# Refining a minibinder against a HEAT repeat protein

The target was a HEAT repeat domain-containing protein from Nitratireductor, and the sequence used may represent only one of its domains. The binding site stretched from a loop near the N-terminus, across several helices, to a basic patch near the C-terminus.

Target sequence: MAADALRRRLATGARGEIANATEIAREVIDHPGLLLPLIDGLEDDDPTVVAHAAHAAMQVSLDRIDYFDEMADRLIAILREGAAWELGEQLPKILARLRLTGRQAEELTDILAAKLDDRSNIAAASALSALVDLAGKGLVPAERIRALHQTALDSSRKALSARARRLTKLVQRLA

Starting minibinder, 81 residues: MSLLEIYKKFKGYSAEELRKKNPNFDEEVKKQFKEYLREEYEEHKEQLPDYDPEELEDFIDERVEMIFEDFVEKLDEKYSR

Here is the predicted structure of the unmutated complex.
């Protein structure tokens, strides 16, 4: 599948539909040369393309996180600068599983801490989970995560406080 | 019914026009979006492991609002006078 054909498939369907992205993810897993066009989709002007690319990239990463080994800086920049809520929902799930340098982890942590106030409850929940994962790797000071976790537990946003409760055991186990 | 099929039912009309014809338009469309998202999650749950069942209803409610806003913006972009 050529890059232009991939973009046209990403543009197909409604922004909220996930099933098309699932099919695209399978093709990218089988044909790694399609990864770069998929990641280019995360920066597309069409929000539908961005949304479907974010879902597909996250699903590719469930099977082949190794495909993303050299993309940390690019994905961090996309998360910082992109307007689509799907980026904040999906990219933290990928980034928290990458091998990050200390600089990359520090930059990502600042972005994720800000995303706890994101309009999307899913993006806020994804940010909290990613922060806890980073702390579990020793990349974020445990005290910072305990403070952010406590704030999330006390949040009036039900989805965020529910996610915080689910993460409590992991937070308690931090050094 | 897919979200695209729901969108096609309203092709050719701005949101303003649809709301004038049906004061309950927003509520009825959001209900259809919600039914779709519940089915989508169940059908693809092996590909969406991040969602906890206890969190899911609140996530769906918020996603319905965001998708509905996007839908209305697209209708008005295409069909407003």
């Amino acid at each position: 599948m050529a890059a232009d054909a991939l973009r046209r498939r990403l543009a197909t369907g409604a922004r909220g539909e996930i099933a098309n992205a699932t099919e695209i993810a399978r093709e990218v897993i089988d044909h790694p040369g399609l990864l770069l066009p998929l990641i280019d989709g995360l920066e597309d002007d069409d929000p539908t393309v961005v949304a479907h690319a974010a879902h597909a990239a996250m699903q590719v990463s469930l099977d082949r996180i190794d495909y993303f080994d050299e993309m940390a800086d690019r994905l961090i920049a996309i998360l910082r600068e992109g307007a689509a809520w799907e980026l904040g929902e999906q990219l933290p799930k990928i980034l928290a599983r990458l091998r990050l340098t200390g600089r990359q982890a520090e930059e990502l942590t600042d972005i994720l801490a800000a995303k706890l106030d994101d309009r999307s409850n899913i993006a806020a929940a994804s940010a909290l989970s990613a922060l806890v994962d980073l702390a579990g790797k020793g990349l974020v000071p445990a005290e910072r995560i305990r403070a952010l976790h406590q704030t999330a537990l006390d949040s009036s946003r039900k989805a965020l406080s529910a996610r915080a409760r689910r993460l409590t055991k992991l937070v308690q186990r931090l050094a | 019914m897919s979200l695209l099929e729901i969108y096609k039912k309203f092709k050719g009309y701005s949101a303003e026009e649809l709301r004038k014809k049906n004061p309950n338009f927003d509520e009825e469309v959001k209900k259809q979006f919600k039914e779709y998202l519940r089915e989508e999650y169940e059908e693809h749950k092996e590909q969406l492991p991040d969602y906890d069942p206890e969190e899911l209803e609140d996530f769906i409610d918020e996603r319905v609002e965001m998708i509905f806003e996007d839908f209305v913006e697209k209708l008005d972009e295409k069909y407003s006078r």

All structures and binding effects here are model predictions, so experiments might tell a different story.

At the start, binder helices 1 and 3 met the target's A14–A19 loop. The binder loop following helix 3 lay against target Q59, L62 and K93, while helix 4 ran from target R163 and R166, past I122, to R15. Each candidate was made from, and compared with, the best design so far, called the reference. Mutations always refer to the binder.

## The N-terminal loop and the charged contacts

The first candidate combined E40W in helix 3 with R63F and D70Y in helix 4, and was predicted to be strongly deleterious. Binder E40 had hydrogen-bonded to the backbone of target I18 and A19, while binder R63 and D70 had formed salt bridges with target E89 and R15. The variant could not be placed reliably on the target, so its contacts are unknown. Aromatic rings probably made poor substitutes for these charged groups, though no single mutation can be blamed.

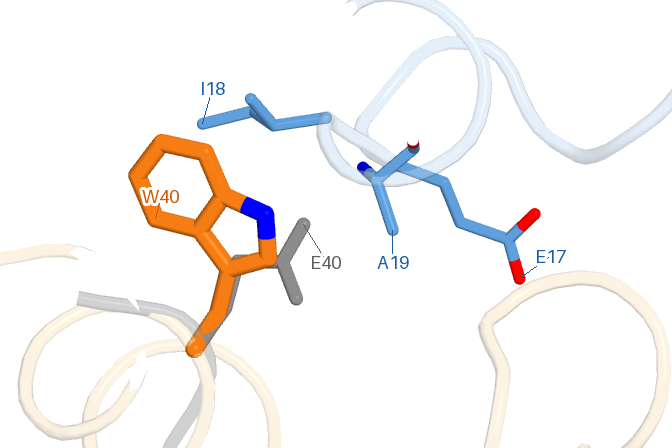
E40W near target E17, I18 and A19, with the variant overlaid on the earlier design's pose, the old side chain gray, the new one orange and target residues blue. These views use one predicted model apiece and draw its polar contacts as dashes; the text follows the consensus of the predictions, so the two can differ.

With L3Q in helix 1, predicted binding was weaker. Binder L3 had rested against target A14, G16 and E17, with its backbone hydrogen-bonded to E17. Glutamine kept all of this and added a hydrogen bond to the backbone of target G16, so the contacts do not explain the decline. The starting design remained the reference.

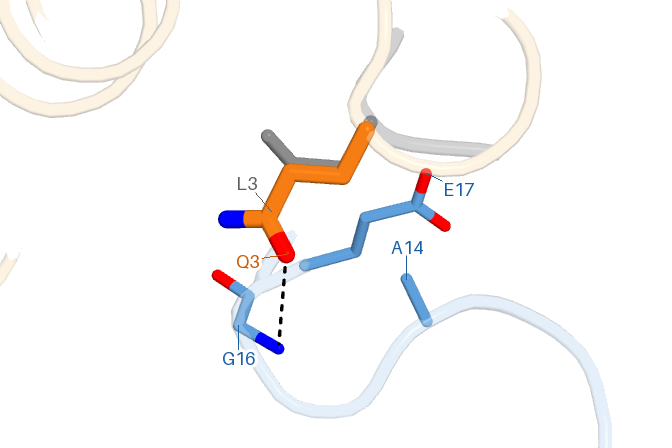
L3Q beside target A14, G16 and E17.

E40Q was predicted to improve binding. The side chain's hydrogen bonds shifted from the backbone of target I18 and A19 to that of G16 and I18. It stayed against I18 and now also touched target E17, while binder H44 gained contact with I18. An amide can donate as well as accept hydrogen bonds, and it brings no negative charge close to E17, which plausibly suits this loop. The candidate became the reference.

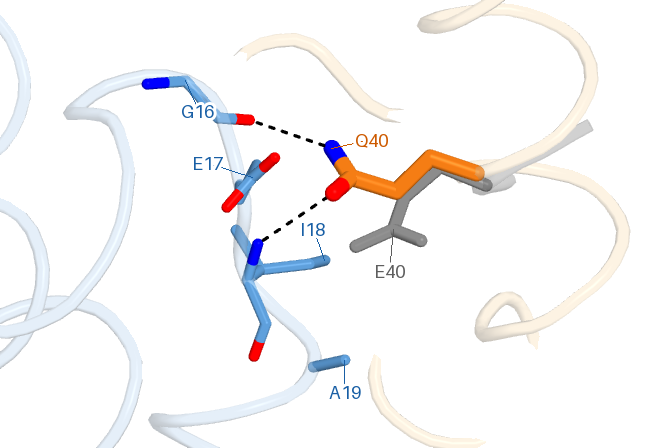
E40Q with target G16, E17, I18 and A19.

Together, E54T and E55R in helix 4 were predicted to impair binding severely. Binder E54 had formed a salt bridge with target R165, and E55 had paired with target R163 and R166. T54 made no lasting contact, and R55 merely lay against target K158 and A162. Far away, binder Q40 also lost its hydrogen bonds to the target loop. Removing acids and adding a positive charge opposite an arginine cluster is a likely cause, and the pair was discarded.

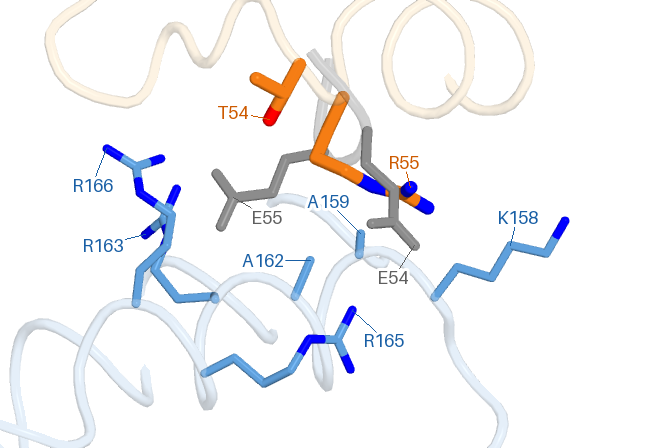
E55R and E54T facing target K158, A162, R163, R165 and R166.

Y36I in helix 3 was predicted to be deleterious. The ring of binder Y36 had leaned on target E17, whereas isoleucine had no persistent partner on the target. A new contact between binder R63 and target I122 did not compensate. The shorter side chain apparently could not reach the loop, and tyrosine stayed.

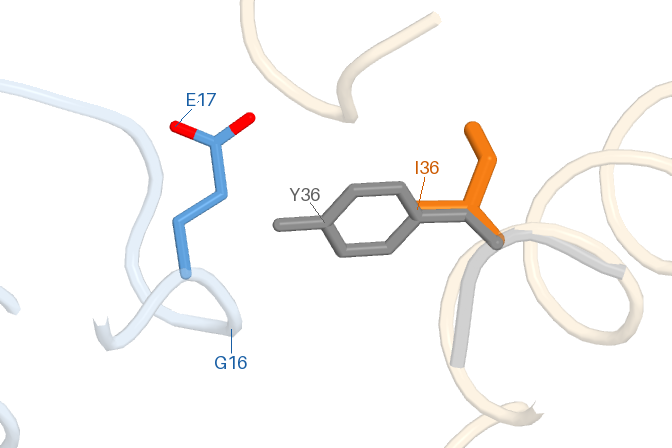
Y36I next to target G16 and E17.

## The binder loop and the helices on either side

Q47A, in the binder loop, was predicted to be neutral. Glutamine had contacted target Q59, while alanine only grazed target M58, Q59 and L62. Elsewhere, binder Y51 gained a hydrogen bond to target K93. The glutamine seemed to contribute little, and the reference was unchanged.

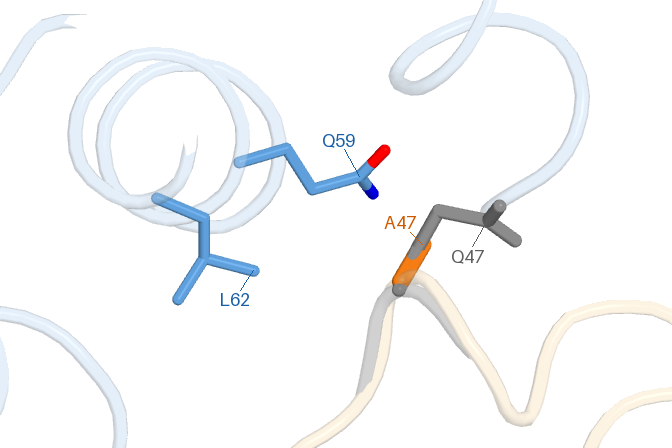
Q47A near target Q59 and L62.

Predicted binding was stronger with L4S in helix 1 and D58L in helix 4. Binder L4 had bonded to target E17 only through its backbone. Serine kept that bond and added hydrogen bonds to the E17 side chain and the backbone of target A14, as a small hydroxyl-bearing residue can. Binder L58 extended the aspartate's contact with target A159 to K158, whose long aliphatic stem can accommodate a leucine. Binder F59 lost contact with target N121. Either mutation could account for the gain, and both entered the reference.

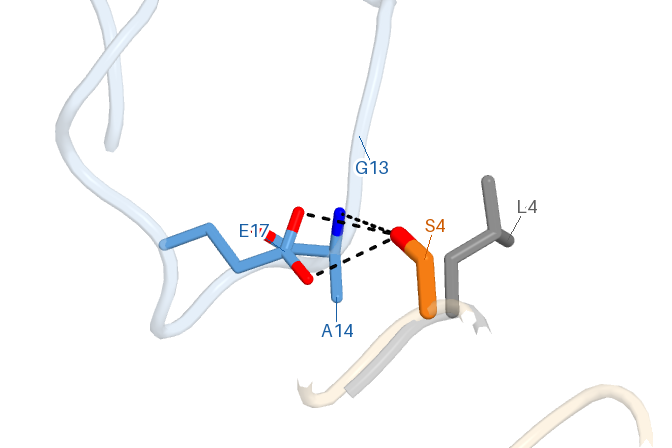
L4S with target G13, A14 and E17.

D50E in the binder loop left predicted binding essentially unchanged. Both acids hydrogen-bonded to target R166 through their own backbone, an interaction that should depend little on side-chain length. Binder E55 lost its contact with target A162, with no evident cost. Aspartate was retained.

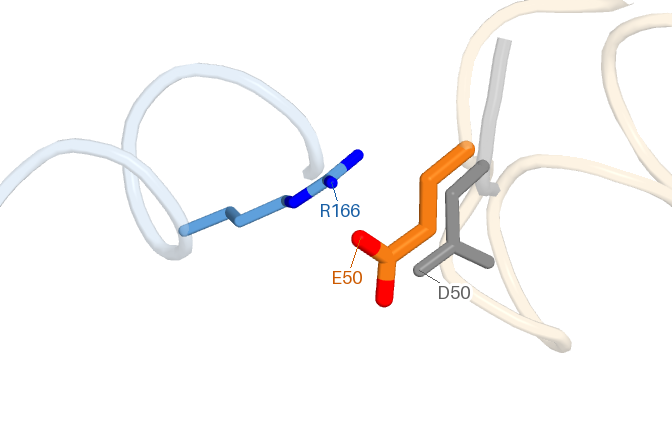
D50E beside target R166.

Pairing Q47A with F59L in helix 4 was predicted to impair binding. Alanine again only skimmed the target, this time at T22, Q59 and L62. Binder F59 had covered target I122, A125, A159 and R163, but leucine reached only I122. Binder D50 also lost its backbone bond to target R166, although binder E62 gained a hydrogen bond to target N121 and E69 a salt bridge to target R119. Since Q47A had been neutral earlier, the reduced packing at position 59 was the likelier cause in this setting. Neither mutation was kept.

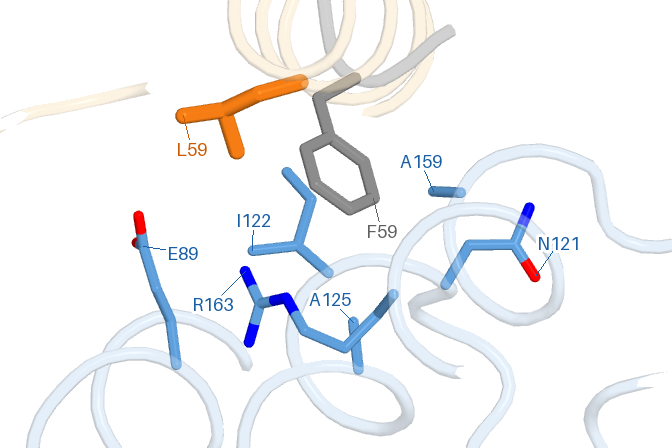
F59L among target N121, I122, A125, A159 and R163.

Back in helix 1, L3P was predicted to be deleterious. Proline still touched target A14 and E17, but lost leucine's contact with G16 and its backbone hydrogen bond to E17. Proline has no backbone NH to donate, which could explain the missing bond. Nearby, binder Y7 left target A14, and binder Q40 lost its bond to target G16. Leucine remained in place.

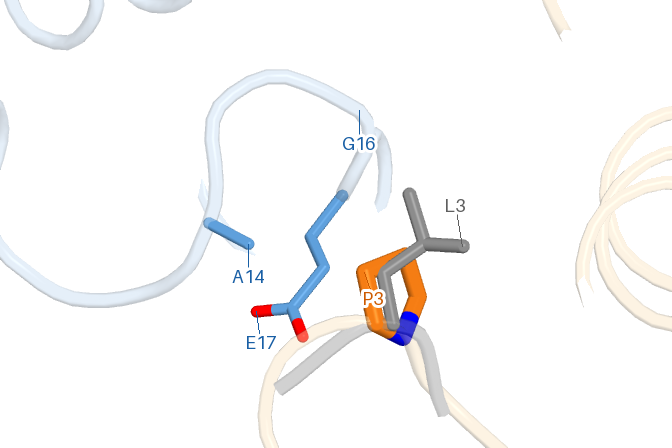
L3P against target A14, G16 and E17.

Q47A alone, now on the reference containing S4 and L58, was predicted to be neutral. Alanine preserved the contact with target Q59, while binder E62 gained a hydrogen bond to target N121 and binder E54 drifted off target A162. The mutation was not adopted, but it strengthened the inference that F59L had caused the decline when the two were paired.

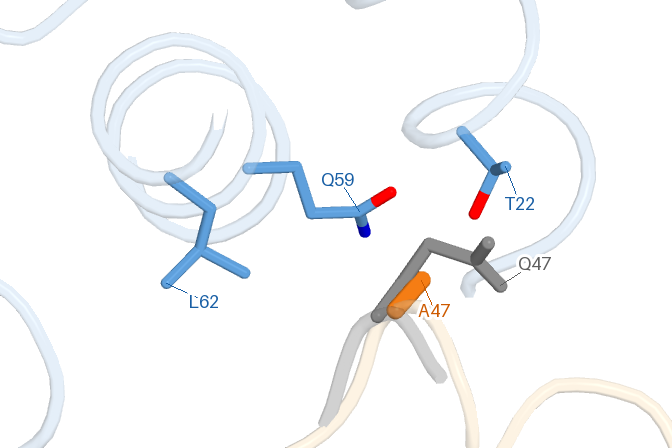
Q47A with target T22, Q59 and L62.

## Helix 4 and the contacts around it

With S2Q just before helix 1, Q40R and F59L, predicted binding was much weaker. Binder S2 had hydrogen-bonded to target E17, which Q2 only touched. R40 lost the glutamine's bonds to the backbone of target G16 and I18 and scarcely reached I18, while L59 again contacted only target I122. Binder S4 also lost its hydrogen bonds to target A14 and E17. The polar network around the target loop had largely unravelled, perhaps because the longer side chains did not fit, but their effects cannot be separated from that of F59L. The reference stood.

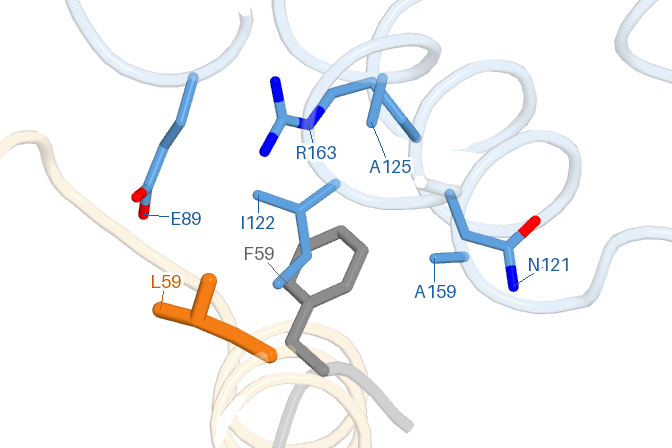
F59L near target E89, I122, A125, A159 and R163.

K74Q, toward the end of helix 4, had no appreciable effect on predicted binding. Lysine had hydrogen-bonded to target T48, and glutamine found no stable partner. Binder E54 and E55 also lost contact with target A162. A bond made by a flexible lysine at the rim of an interface may be worth little. The mutation was not carried forward.

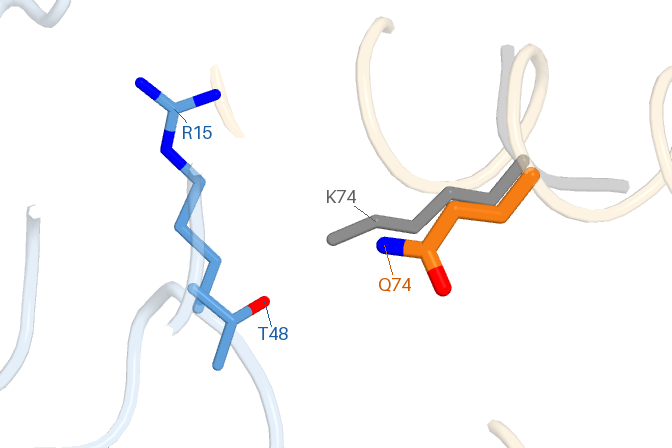
K74Q near target R15 and T48.

The combination of L48D in the binder loop with F59L and E62P in helix 4 was predicted to be beneficial. Binder position 48 traded a hydrophobic contact with target I18 for a salt bridge to target K93. Binder D50 gained a salt bridge to target R163, and binder P49 moved from target K93 to L62.

The helix 4 mutations, however, gave up contacts. L59 touched only target I122, and P62 just brushed target N121, abandoning the glutamate's hydrogen bonds to target S120, N121 and I122. Better charge pairing in the binder loop may have outweighed these losses, but the gain cannot be assigned to any one mutation. All three joined the reference.

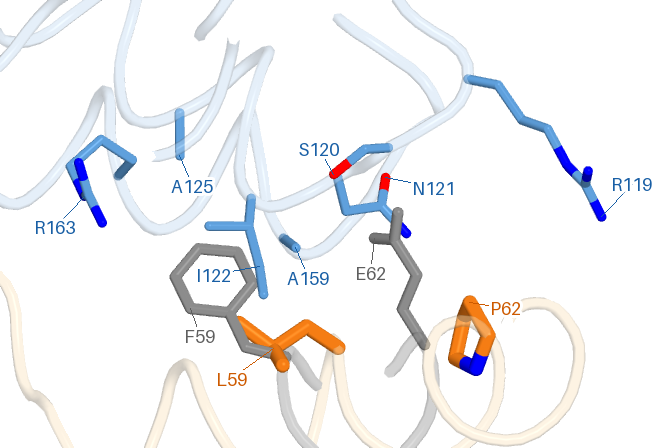
F59L and E62P opposite target S120, N121, I122, A125, A159 and R163.

L3I, L37Y in helix 3 and P62D were together predicted to weaken binding. I3 touched target A14 and E17 but lost leucine's contact with G16 and its backbone bond to E17. Y37 hydrogen-bonded to the backbone of target G16, which L37 had hardly reached, and D62 restored hydrogen bonds to target N121 and I122. Meanwhile, binder Q40 lost its bonds to target G16 and I18. Disturbing positions 3 and 40 may have cost more than the new bonds returned, and the candidate was set aside.

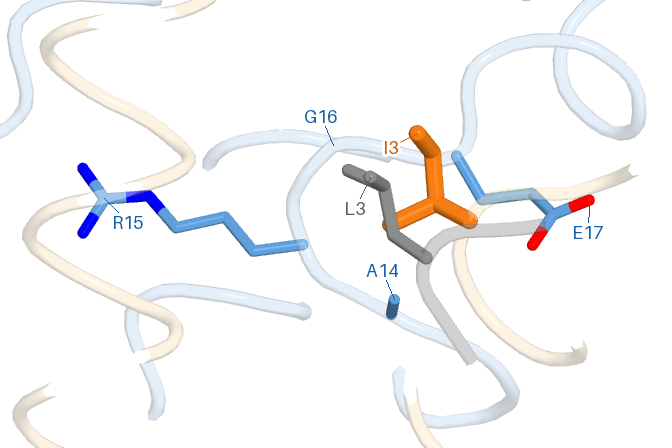
L3I beside target A14, R15, G16 and E17.

## The resulting design

The best design carried L4S, E40Q, L48D, D58L, F59L and E62P. Its predicted binding was much stronger than that of the starting design, and its interface was modelled with confidence.

Final sequence: MSLSEIYKKFKGYSAEELRKKNPNFDEEVKKQFKEYLREQYEEHKEQDPDYDPEELELLIDPRVEMIFEDFVEKLDEKYSR

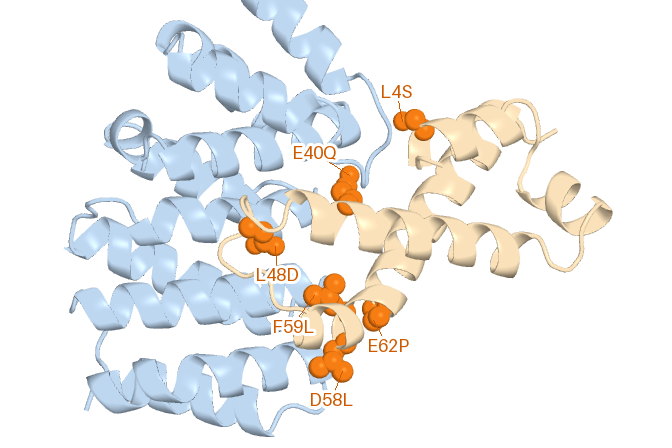
The whole final complex, with the target pale blue, the binder pale orange and the side chains that differ from the start as orange spheres.

## What this target wants from a binder

At the target's A14–I18 loop, the predictions favor precise hydrogen bonding supported by packing. Binder Q40 supplied an uncharged amide for the target backbone, S2 and S4 offered small hydroxyl groups to target E17, and L3 and Y36 lay against the loop. Every candidate that replaced L3 or Y36 fared worse, as did those with a bulky residue at position 40, although the latter carried other mutations too.

Across the basic surface, the predictions favor acids: binder D48 for target K93, and D50 and E55 for the R163/R166 patch. Adding positive charge there is best avoided. Binder R63, E69 and D70 completed the charge pairing with target E89, R119 and R15, though none was tested alone.

Hydrophobic side chains filled the space between, with binder L58 against target K158 and A159, L59 against I122, and M66 against W85. Leucine at position 59 appeared costly on its own and was accepted only alongside L48D and E62P, so the three are best treated as a set. Binder positions 47 and 74 tolerated the substitutions tried, and position 50 accepted either acid. Extra hydrogen bonds did not by themselves ensure stronger predicted binding, so the predictions favor judging each new contact together with what it displaces.